An arginine sits on an exposed strand of our target, a pentapeptide repeat-containing protein from Gammaproteobacteria, offering a partner both its backbone and its positive charge.

Here is the target: MCNVVMKGCDFSKSRLVINMDDAVCEVATFVRARFLGGGSGVEYGGRRVTFIGCDFTGAVFDRVEFRASTFVDCTFTGAVFKRCDFRGVKFEGGILPLAHQFEFMEVPDLGLC

And here is our starting minibinder, 86 residues long: GPYIPESVRAEADYYIGESDEDEDDENFLLILIKKSDEPGKVIVTVQYSKEEPVTETLTKEEAGEKLYEAHKEFGNIVAEEKKKKQ

Every structure and every effect on binding that follows comes from computation, not experiment.

The binder's first strand pairs with the target's backbone at that arginine, Arg15, and at Val17 and Asn19. Its second helix lies over the target from Met6 to Phe11. We make each candidate from the best design so far, the parent. Substituted residues always belong to the binder, and the residues they touch to the target.

## Candidate 1

We change Ile33 to Thr and Leu67 to Lys. The isoleucine rests against Cys2 and Val4, the leucine against Met6. After these substitutions, the binder shows a large loss in predicted affinity. No reliable pose emerges. Polar side chains probably suit this greasy patch poorly, though we cannot apportion the blame.

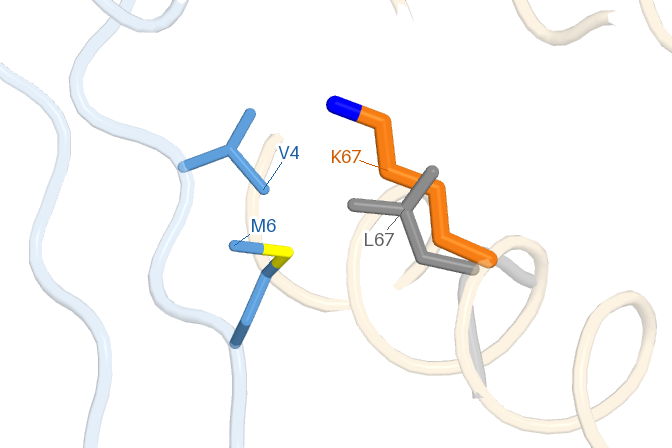
Leu67 to Lys, overlaid on the parent's pose, with the old side chain gray, the new orange, and target Val4 and Met6 blue. These views use one predicted model apiece and draw its polar contacts as dashes; the text counts only contacts that most of the models share.

## Candidate 2

Consider Tyr15 to Ile with Glu21 to Asp. The tyrosine touches Ile18, Asn19 and Tyr44, and the glutamate touches Lys13. Predicted affinity is lowered relative to the parent. The binder cannot be placed with confidence, so contacts offer no explanation.

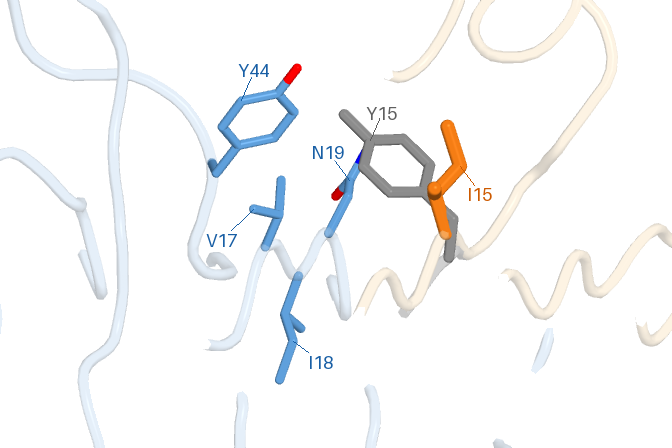
Tyr15 to Ile, near target Ile18, Asn19 and Tyr44.

## Candidate 3

Next come Glu18 to Val and Ser19 to Phe. The glutamate lies against Phe11 and Leu16 and hydrogen-bonds to Ser14, while the serine pairs with Arg15's backbone. This candidate is predicted to be a far better binder, and becomes the parent.

Val18 keeps the Phe11 and Leu16 contacts, and Phe19 adds packing against Arg15 and Val17. The binder's Asp20, Asp22 and Asp25 also engage Arg15. A better hydrophobic match probably helps, though the credit belongs to the pair.

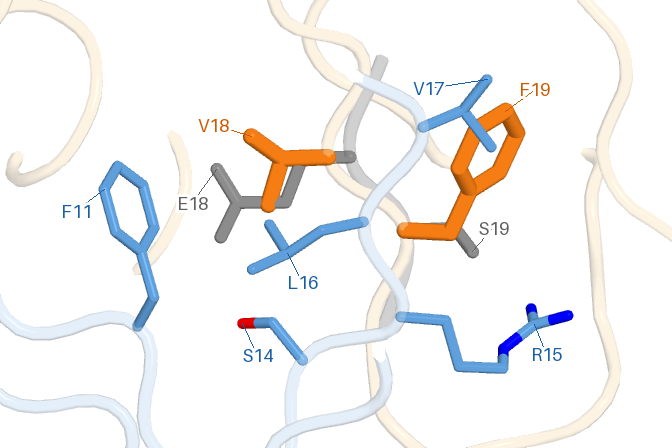
Glu18 to Val and Ser19 to Phe, near target Phe11, Arg15, Leu16 and Val17.

## Candidate 4

We change Glu21 to Gly and Lys50 to Gly, both in loops. The glutamate touches Lys13; the lysine has no steady partner. After both, predicted affinity falls far below the parent's. Gly21 makes a backbone hydrogen bond to Arg15, while the binder's Asp20 loses its own. Two glycines may leave the loops too flexible.

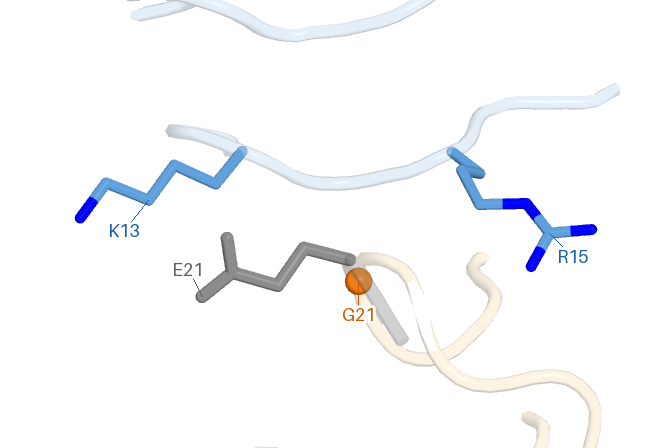
Glu21 to Gly, near target Lys13 and Arg15.

## Candidate 5

Consider Leu67 to Val, where the second helix meets Met6. Predicted affinity is sharply lowered. Valine still reaches Met6, but the binder's Val42 loses Val4 and its Tyr68 gains Cys9. With these neighbours, the shorter side chain may shift the packing unfavorably.

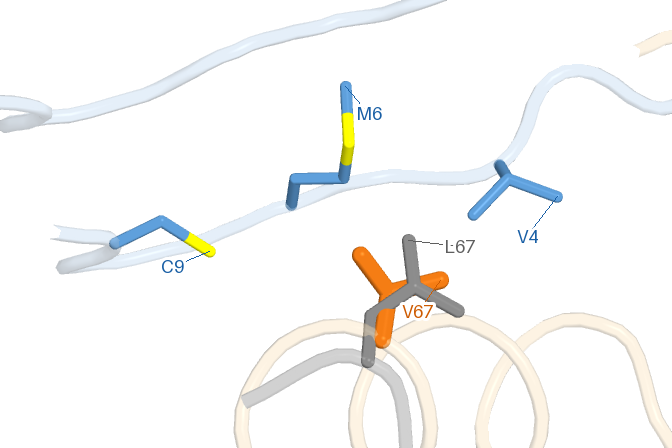
Leu67 to Val, near target Val4, Met6 and Cys9.

## Candidate 6

Now take Ala63 to Trp, at a helix position touching Val4. This candidate is modelled as a worse binder than the parent. Tryptophan keeps Val4 and hydrogen-bonds to Val5's backbone, but the binder's Tyr14, Val42 and Tyr68 each lose a contact. Its bulk seems to disturb the surrounding fit.

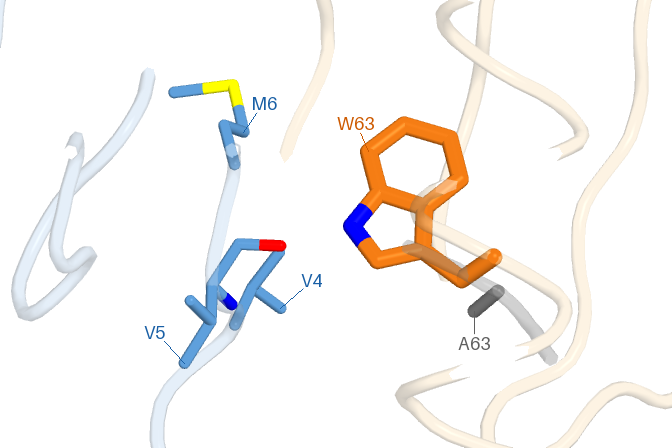
Ala63 to Trp, near target Val4, Val5 and Met6.

## Candidate 7

We change Lys60 to Arg, where the lysine lies against Asn3 and Val4. After this substitution, predicted affinity is about level with the parent's, and we keep the parent. Arginine touches only Asn3; one long, positive side chain apparently serves much like another.

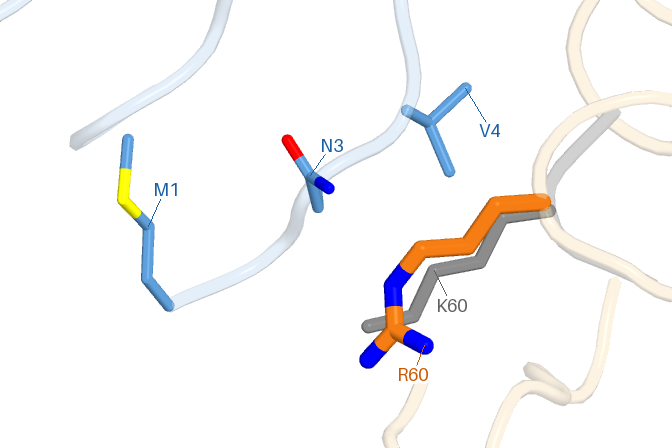
Lys60 to Arg, near target Met1, Asn3 and Val4.

## Candidate 8

Consider Phe19 to Asp with Glu23 to Leu. The ring covers Arg15 and Val17, while the glutamate only grazes Arg15. Predicted affinity is greatly lowered. Asp19 forms a salt bridge with Arg15 but leaves Val17, and the binder's Asp20 and Asp22 lose their hydrogen bonds to that arginine. A charge pair seemingly cannot replace the ring's packing.

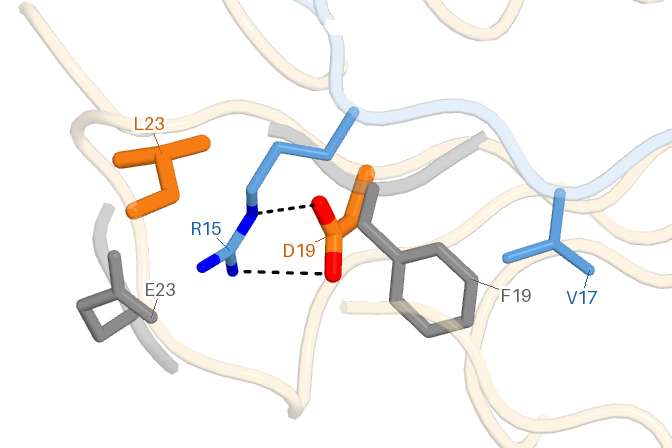
Phe19 to Asp and Glu23 to Leu, near target Arg15 and Val17.

## Candidate 9

Now take Tyr15 to Ile alone. The tyrosine touches Ile18 and Tyr44 and pairs with Asn19. This candidate is predicted to be a better binder, and becomes the parent.

Ile15 keeps only Asn19, but the binder's Asp13 and Ile33 gain Cys2, and its Tyr14 gains Val4. Isoleucine favors strands and may help this one settle. Its earlier showing in candidate 2 may reflect the accompanying substitution or the different parent.

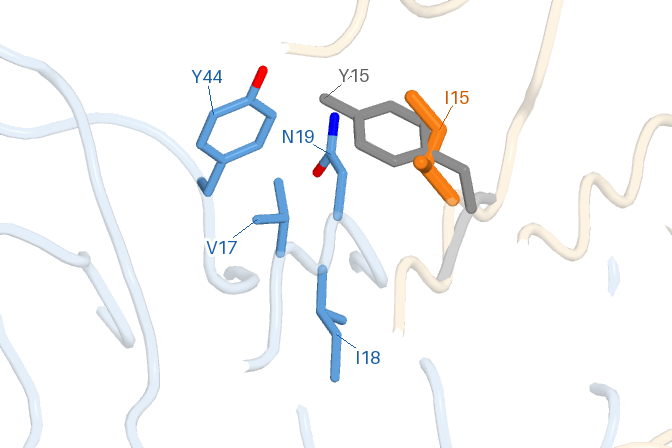
Tyr15 to Ile, near target Val17, Ile18, Asn19 and Tyr44.

## Candidate 10

We change Gly75 to Lys, at a helix position with no lasting target contact. After this substitution, the binder shows a loss in predicted affinity. Lysine hydrogen-bonds to Asp10's backbone, but the binder's His71 loses Cys9, perhaps because the helix is nudged aside.

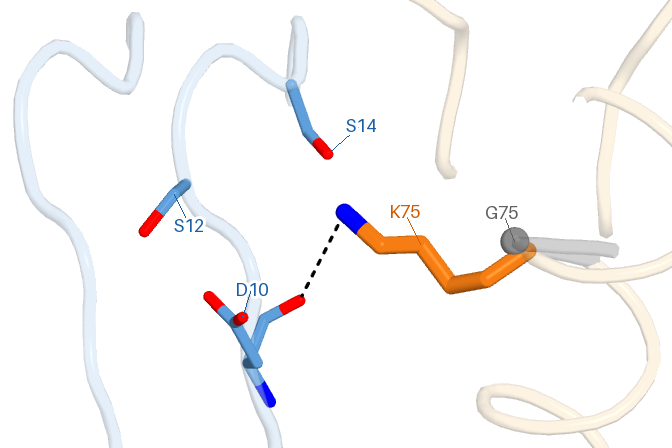
Gly75 to Lys, near target Asp10, Ser12 and Ser14.

## Candidate 11

Consider Ile33 to Tyr with Lys60 to Val. The isoleucine touches Cys2 and Val4, and in this parent the lysine hydrogen-bonds to Cys2's backbone. Predicted affinity is lowered. Both positions let go of Cys2, as does the binder's Asp13, suggesting a looser hold on the target's amino terminus.

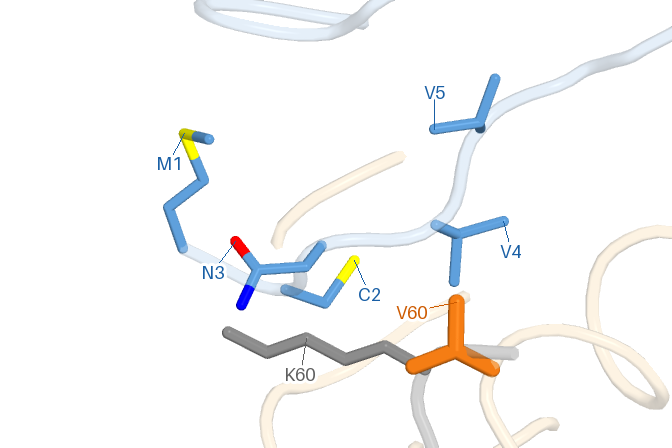
Lys60 to Val, near target Cys2, Asn3 and Val4.

## Candidate 12

Next are Glu23 to Lys and Asp24 to Lys, replacing loop acids that just brush Arg15. This candidate is expected to be a worse binder than the parent. Neither lysine finds a steady partner, and neighbouring loop residues lose contacts with Arg15 and Lys13. Repulsion between positive charges is a likely cause.

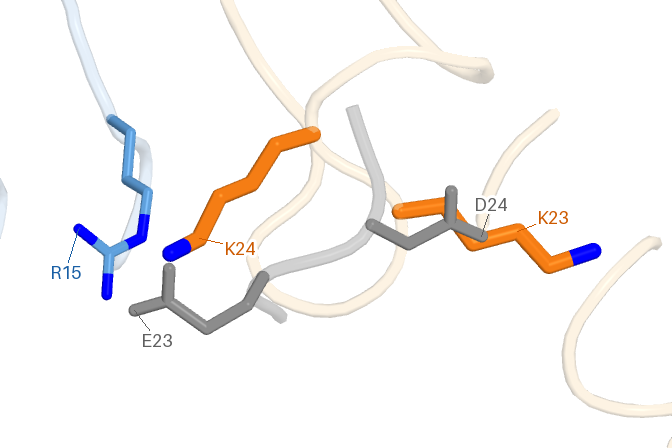
Glu23 to Lys and Asp24 to Lys, near target Arg15.

## Candidate 13

We change Asp25 to Trp and His71 to Tyr. The aspartate forms a salt bridge with Arg15; the histidine touches Cys9, Asp10 and Phe11. After both, the binder shows a large predicted loss in affinity. Tryptophan leans on Arg15 without pairing its charge, two loop hydrogen bonds to that arginine disappear, and tyrosine misses Cys9. Either larger ring could be responsible.

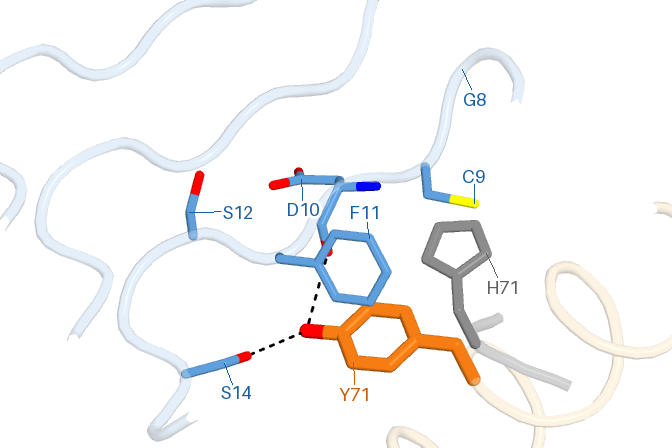
His71 to Tyr, near target Cys9, Asp10 and Phe11.

## Candidate 14

Consider Tyr14 to Ile with Val18 to Asp. The tyrosine spans Cys2, Val4, Met20 and Ala23 and hydrogen-bonds to Asn3's backbone; the valine touches Phe11 and Leu16. Predicted affinity is steeply lowered. Ile14 loses Asn3 and Ala23, while Asp18 trades Phe11 for a hydrogen bond to Ser14. A charge in that hydrophobic patch is probably costly.

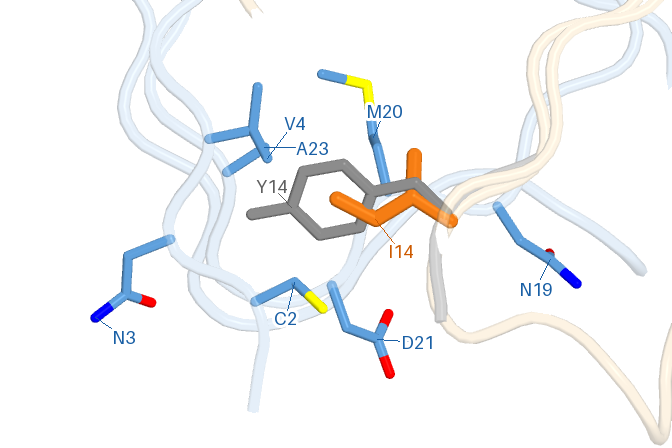
Tyr14 to Ile, near target Cys2, Asn3, Val4, Met20 and Ala23.

## Candidate 15

Now take Leu67 to Gly. In this parent, the leucine only skims Val4 and Cys9. The candidate is predicted to be a far worse binder. Glycine makes no steady contact, and the binder's Ala63 and His71 lose Val4 and Cys9, respectively. Glycine may destabilize the helix that carries them.

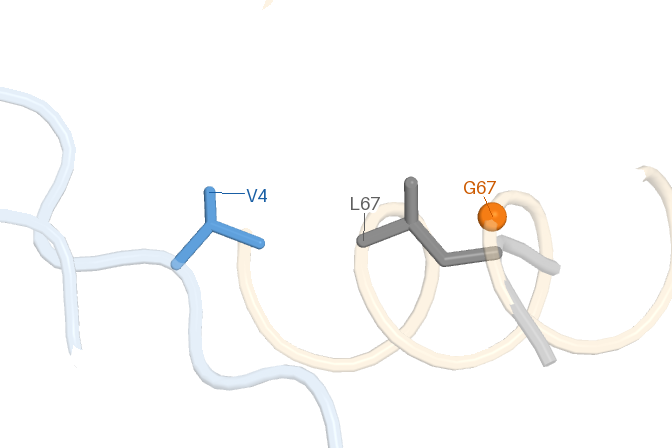
Leu67 to Gly, near target Val4.

## Candidate 16

We change Tyr14 to Ile alone, replacing the ring that reaches from Cys2 and Val4 to Met20 and Ala23. After this substitution, the binder shows a loss in predicted affinity. Isoleucine retains only Met20, so the ring's reach seems useful. Candidate 14 fares worse, suggesting that its Asp18 carries an additional cost.

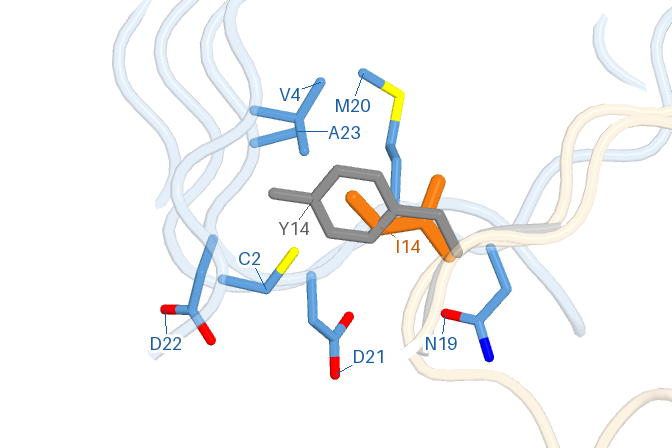
Tyr14 to Ile, near target Cys2, Val4, Met20 and Ala23.

## Candidate 17

Consider Leu67 to Val with His71 to Val. The leucine grazes Val4 and Cys9; the histidine touches Cys9 and Phe11 and hydrogen-bonds to Asp10's backbone. Predicted affinity is raised, and we keep both substitutions.

Val67 meets Met6, Val71 holds Cys9 and Phe11 without the hydrogen bond, and the binder's Ile16 gains Phe11. Recall that Val67 alone fares badly in an earlier parent. Shortening both side chains may let the helix seat more evenly, though we never see Val71 alone.

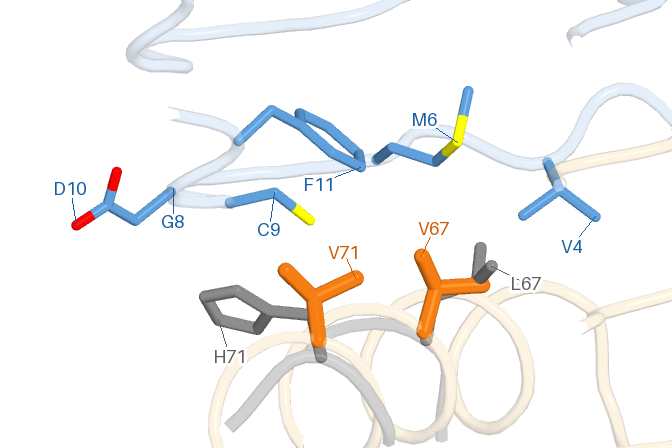
Leu67 to Val and His71 to Val, near target Met6, Cys9 and Phe11.

## What this target wants

Candidate 17 is our best overall, predicted to bind far better than the start. It carries Ile15, Val18, Phe19, Val67 and Val71.

Here is its sequence: GPYIPESVRAEADYIIGVFDEDEDDENFLLILIKKSDEPGKVIVTVQYSKEEPVTETLTKEEAGEKVYEAVKEFGNIVAEEKKKKQ

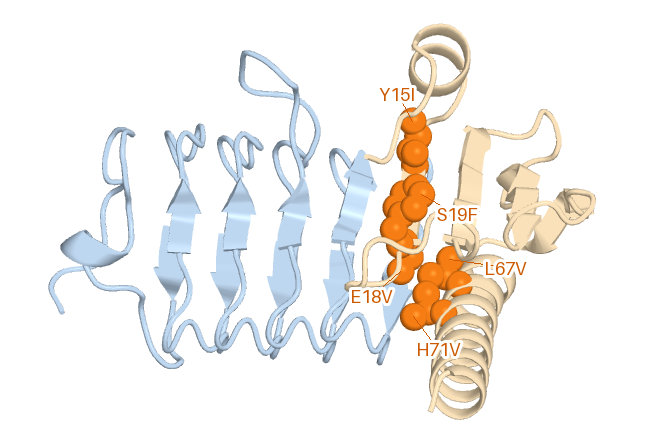
The final complex, with the target pale blue, the binder pale orange, and side chains that differ from the start as orange spheres.

The predictions favor a binder strand paired with the target's Arg15, Val17 and Asn19. Along it, they prefer a far-reaching tyrosine at 14, isoleucine at 15, valine at 18 against the target's Phe11 and Leu16, and phenylalanine at 19 over Arg15. The following loop does best kept acidic, beside the target's Lys13 and Arg15.

Elsewhere, they favor the binder's Ile33 and small Ala63 against the target's Val4, lysine or arginine at 60, and valines together at 67 and 71 over the target's Met6, Cys9 and Phe11. They discourage tryptophan at 63, glycine at 67 and lysine at 75. Judging from paired substitutions, they also discourage acids at 18 and 19, polar residues at 33 and 67, and glycine or positive charge in the acidic loop.